Substitutions in a nanobody against a flavin reductase

The starting design is a 121-residue nanobody that sits with its CDR2 and CDR3 loops against a flavin reductase from Hyphomonadaceae. Structures and outcomes here all come from computation, with no assay behind them.

Target: MTNDSQSFRAAMAQLGSAVCILSTGGPAGRYGITASAVTAVSDDPPSLIVCVNRNSGANAAIKTNGRLCVNVLSCDQETVSAAFSNPSVVPARRFDTGEWQDSPIGNPVLAETAAYFDCEVDKAVEYGTHTVFFCKALDISVSQATTCLIYQGRAYHKIEGFG

Starting design: QVQLQESGGGVVGPGGSLRLACAFSGRIDDYYTLAWFRQTPGEERDFVAAINLKNGITSYGDFVEGRFTITRDNAKNTVNLQMNFLKPEDTADYYCAAWNPRRYSKEYVYWGQGTQVTVSS

Numbering is sequential along each chain, not by an antibody scheme. The binder's framework Phe47 and CDR2 Ser59 meet a target helix at Thr64, while its Asn55 and Ile57 lie along the target strand from Val121 to Ala124. CDR3 reaches target Gly26, Pro27, Arg67 and Glu120. Each trial makes substitutions in the best design so far, called the parent.

Q: Is the binder predicted to bind better with S59V and R102I?

A: No, far worse, with no reliable placement on the target. In the parent, CDR2 Ser59 hydrogen-bonds to target Thr64, and CDR3 Arg102 forms a salt bridge with target Glu120. Valine and isoleucine side chains can do neither, so either loss could be responsible.

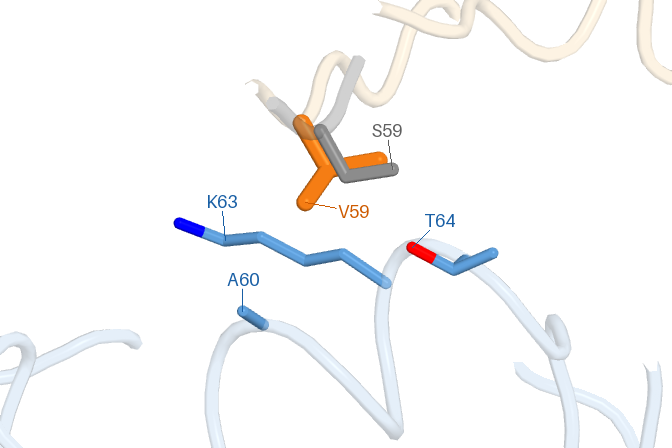
S59V near target Ala60, Lys63 and Thr64, with the old side chain gray, the new one orange and the target's residues blue. The close-ups each come from a single predicted structure, whose polar contacts are dashed; some don't hold up in repeat predictions, and the text doesn't count them.

Q: How do W99H, P101V and K106P affect predicted recognition of the target?

A: Recognition suffers badly, and the pose becomes uncertain. Within CDR3, Trp99 rests on target Pro27, the Pro101 backbone hydrogen-bonds to target Arg67, and Lys106 has no lasting contact. Moving a proline may reshape the loop, but the substitutions cannot be judged separately.

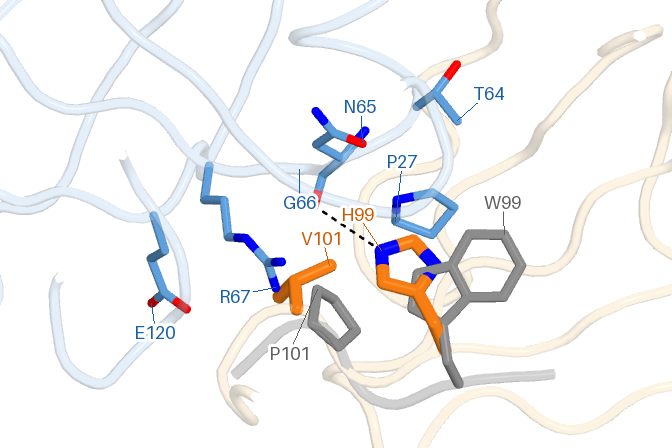
P101V and W99H with target Pro27, Thr64 to Arg67, and Glu120.

Q: With I57F, W99L and Y104F, is predicted binding increased, decreased or unchanged?

A: Greatly decreased, with no dependable pose. The parent's Ile57 fits against target Lys63, Lys123 and Ala124, where a rigid ring may sit poorly. Leucine also removes the binder's ring from target Pro27, and Tyr104, beside target Gly26, loses its hydroxyl.

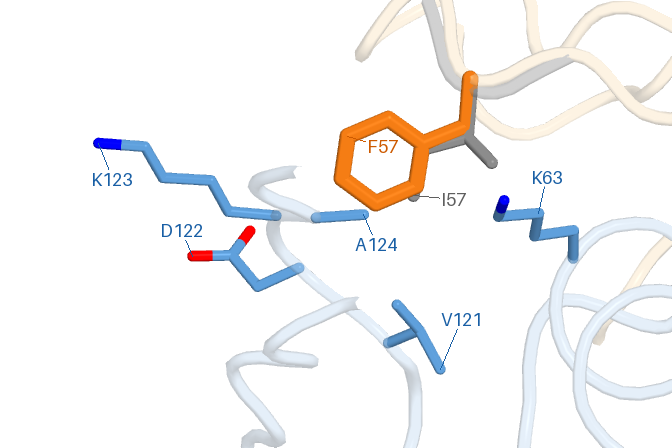
I57F laid onto the parent's pose, beside target Lys63 and Val121 to Ala124.

Q: Will A50L, N55A and K106R let the modelled binder engage more strongly?

A: No, far less strongly, and it finds no clear position. Alanine cannot reproduce the Asn55 side chain's hydrogen bond to the backbone of target Val121. Binder Ala50 and Lys106 have no stable target contacts to lose, though a larger residue at 50 might crowd its neighbours.

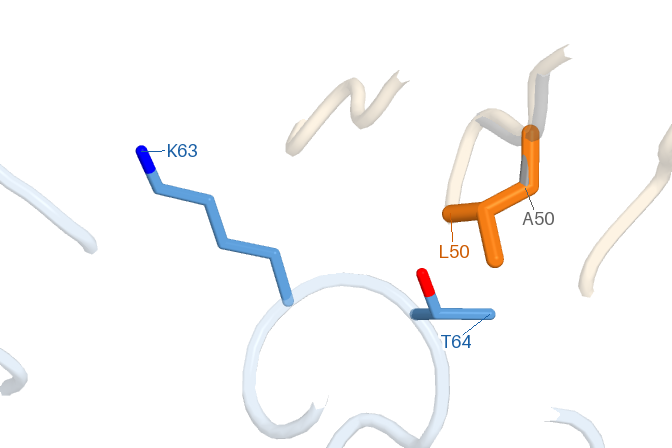
A50L laid onto the parent's pose, near target Lys63 and Thr64.

Q: Suppose S59T and W99F are introduced. What happens to predicted binding?

A: It weakens sharply, leaving the pose unresolved. Threonine keeps the hydroxyl that Ser59 offers target Thr64, but its extra methyl may crowd the helix. Phenylalanine gives target Pro27 a smaller ring than Trp99 does.

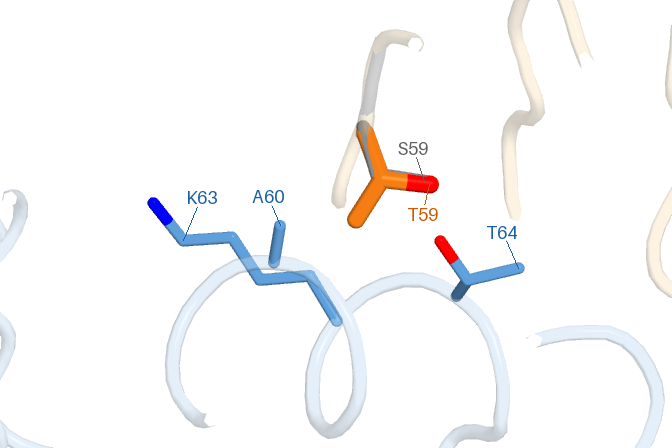
S59T laid onto the parent's pose, beside target Ala60, Lys63 and Thr64.

Q: Do D30S and P101I give better predicted binding?

A: Yes, better, and this design becomes the parent. Binder position 30, in CDR1, has no regular target contact either way, and Ile101 keeps proline's backbone hydrogen bond to target Arg67. The contacts do not explain the gain, although releasing proline's constraint might help CDR3 settle.

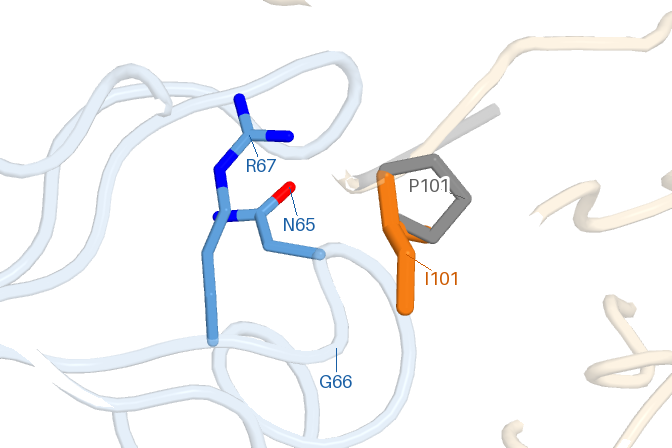
P101I beside target Asn65, Gly66 and Arg67.

Q: What do W99H and N100H do to modelled recognition?

A: It suffers severely, and no convincing pose remains. Trp99 in this parent lies against target Pro27 and Thr64, while Asn100 only grazes target Arg67. Two adjacent histidines may not replace tryptophan's broad surface in this setting.

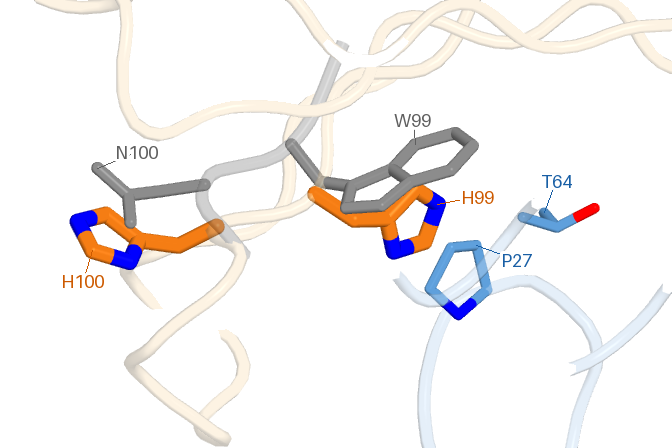
W99H and N100H with target Pro27 and Thr64.

Q: How is the predicted effect of S59T and Y104T on binding classified?

A: As a large decrease, without a trustworthy pose. The parent's Ser59 still hydrogen-bonds to target Thr64, and its Tyr104 brushes target Gly26, Arg67 and the loop around Pro104. Every variant with a branched residue at 59 has fared badly, suggesting tight space, though each carries another substitution.

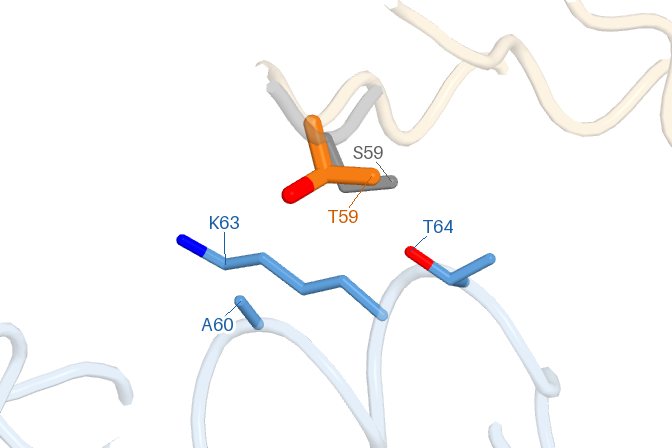
S59T with target Ala60, Lys63 and Thr64.

Q: Will I57L and Y104F strengthen predicted engagement?

A: No, the binder engages less strongly. Leu57 keeps isoleucine's contacts with target Lys63 and Ala124 but loses Lys123, and binder Ser59 no longer packs against target Thr64. Phe104 settles on target Pro104, which tyrosine only brushes, but that apparently does not offset a looser CDR2.

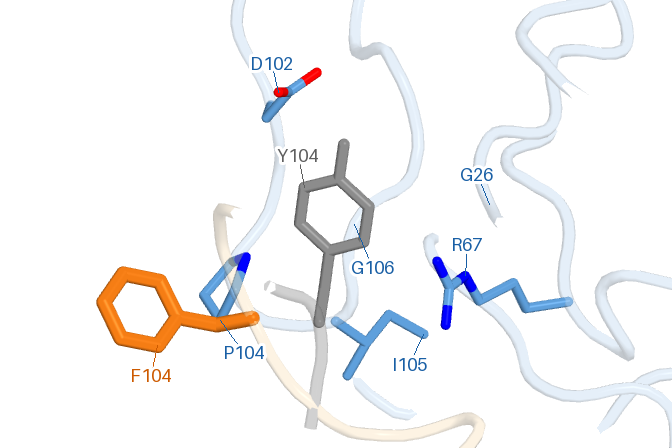
Y104F among target Gly26, Arg67, Asp102 and Pro104 to Gly106.

Q: Suppose the binder takes T33I, N100H and I101V. What is expected of its binding?

A: It likely improves, and all three are carried forward. His100 turns asparagine's glancing contact with target Arg67 into a backbone hydrogen bond. Val101 keeps its own bond to Arg67 and adds packing against target Gly66, whose lack of a side chain may suit a compact partner. In CDR1, Ile33 skims target Lys63 to Gly66, where threonine skims only Thr64, and binder Arg102 gains contact with target Leu138. No single substitution can be credited.

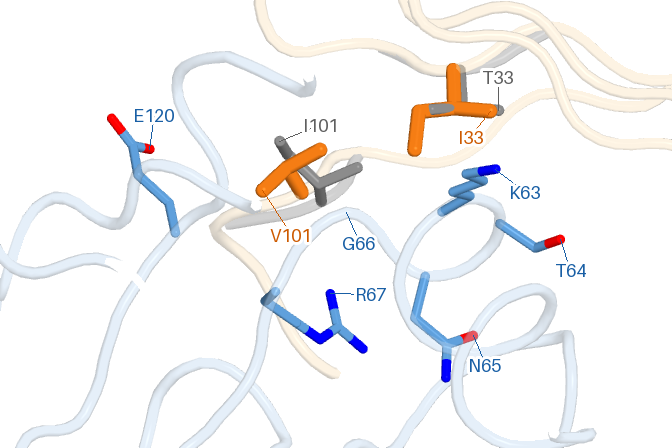
I101V and T33I with target Lys63 to Arg67 and Glu120.

Q: Is predicted binding better with I33L, N55E and T58M?

A: No, far worse, with no settled pose. The parent's Asn55 hydrogen-bonds to the backbone of target Val121 and Asp122. Glutamate cannot donate such bonds and brings negative charge near Asp122, a plausible cause. Binder Ile33 and Thr58 touch the target helix only lightly.

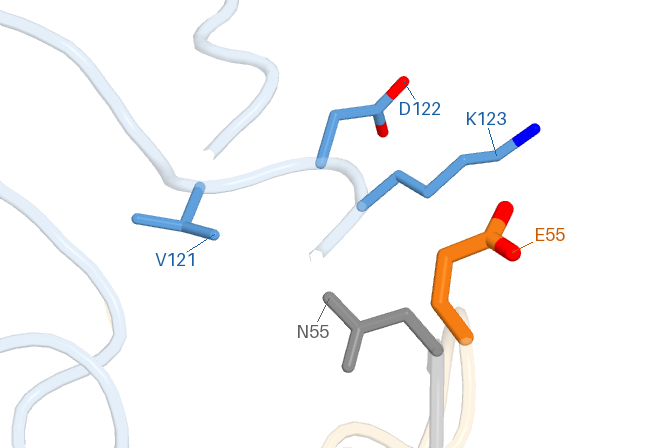
N55E beside target Val121, Asp122 and Lys123.

Q: How does predicted recognition respond to N55Y and H100R?

A: It deteriorates greatly, and the placement is unreliable. Tyrosine is probably too long to mimic Asn55 against the target's Val121 and Asp122 backbone. Arginine puts a positive charge where His100 bonds to target Arg67, also positive.

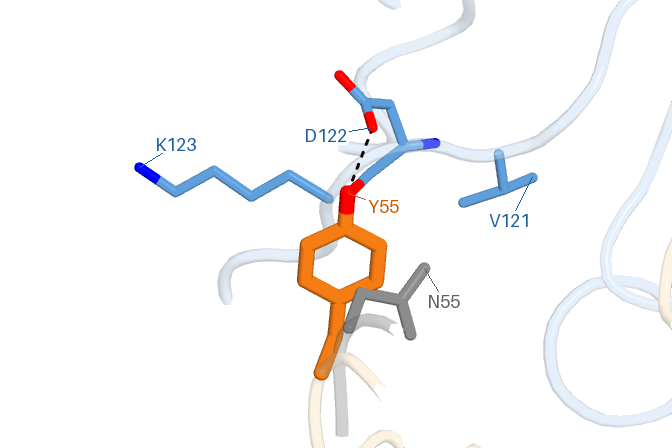
N55Y beside target Val121, Asp122 and Lys123.

Q: Do Y31N, L34I and H100D increase predicted binding, decrease it or leave it unchanged?

A: They decrease it. Asp100 loses histidine's backbone hydrogen bond and only grazes target Arg67, so opposite charge alone seems insufficient. In CDR1, position 31 remains marginal to target Glu120, and position 34 has no consistent contact before or after.

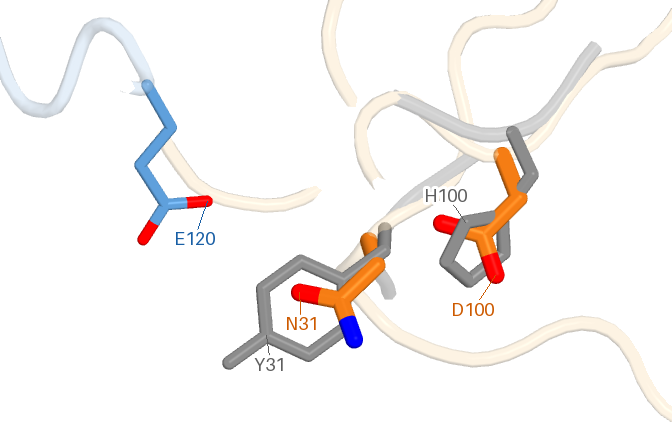
H100D and Y31N with target Glu120.

Q: Will Y32F and W99H let the binder engage more strongly in the prediction?

A: Yes, more strongly, making this the parent. Like tryptophan, His99 contacts target Pro27, but it trades packing on Thr64 for a hydrogen bond to that residue's backbone and also meets target Asn65. Binder Ser105 gains a backbone bond to target Arg67 and Tyr108 reaches target Pro27, while Ser59 loses its packing on target Lys63. Position 32 makes no stable target contact with either ring.

W99H also appears in two much poorer variants, one of them with His100. Its value therefore seems to depend on its surroundings, here including Phe32, Ile33 and Val101.

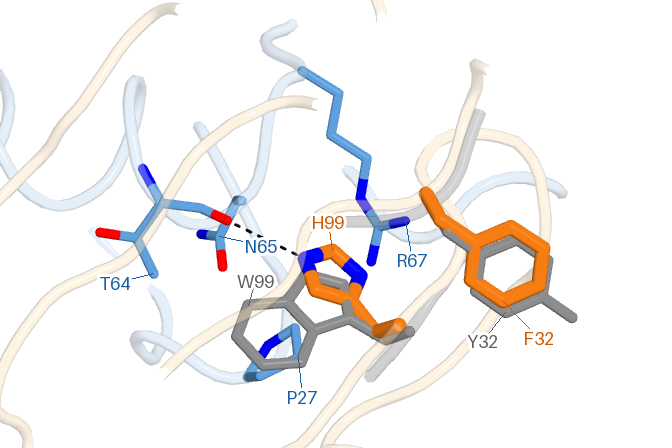
W99H and Y32F with target Pro27, Thr64, Asn65 and Arg67.

Q: Suppose K106P and Y108N are introduced. What happens to modelled binding?

A: Probably little change, so the parent stays. Pro106 gives up lysine's faint contacts with target Gly26, Pro27 and Asp102, and Asn108 leaves target Pro27. Binder Lys54, Arg103 and Tyr104 lose polar links to target Glu120, Arg67 and Asp102, respectively. Perhaps in compensation, binder Phe37 meets target Pro27, His99 hydrogen-bonds to target Arg67, and Tyr104 rests on target Gly25.

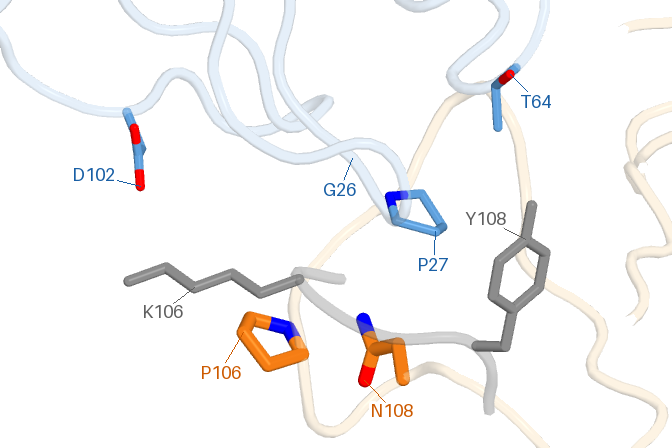
K106P and Y108N with target Gly26, Pro27, Thr64 and Asp102.

The best design overall carries D30S, Y32F, T33I, W99H, N100H and P101V. It is predicted to bind far better than the start, with a confidently modelled interface.

Final design: QVQLQESGGGVVGPGGSLRLACAFSGRIDSYFILAWFRQTPGEERDFVAAINLKNGITSYGDFVEGRFTITRDNAKNTVNLQMNFLKPEDTADYYCAAHHVRRYSKEYVYWGQGTQVTVSS

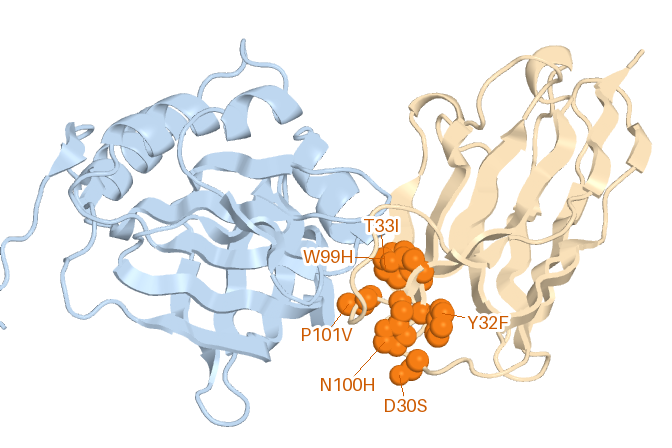
The final complex, with the target pale blue, the binder pale orange and side chains that differ from the start as orange spheres.

The predictions favor a CDR3 that presents its backbone to target Arg67, through binder His100, Val101, Arg103 and Ser105. Compact valine at 101 suits target Gly66, and histidine at 99, in the final surroundings, links target Pro27 to the Thr64 backbone. The binder's positive Lys54 and Arg102 pair with target Glu120, Lys54 also reaches target Asp122, and Tyr104 hydrogen-bonds to target Asp102.

Along the target's helix and strand, the predictions favor keeping Phe47 for packing, a small amide at 55, isoleucine at 57 and an unbranched hydroxyl at 59. They discourage replacing Asn55, branching at 59 and putting arginine or aspartate at 100, while positions 106 and 108 look more tolerant. Because substitutions always come in groups, these preferences are inferences about combinations.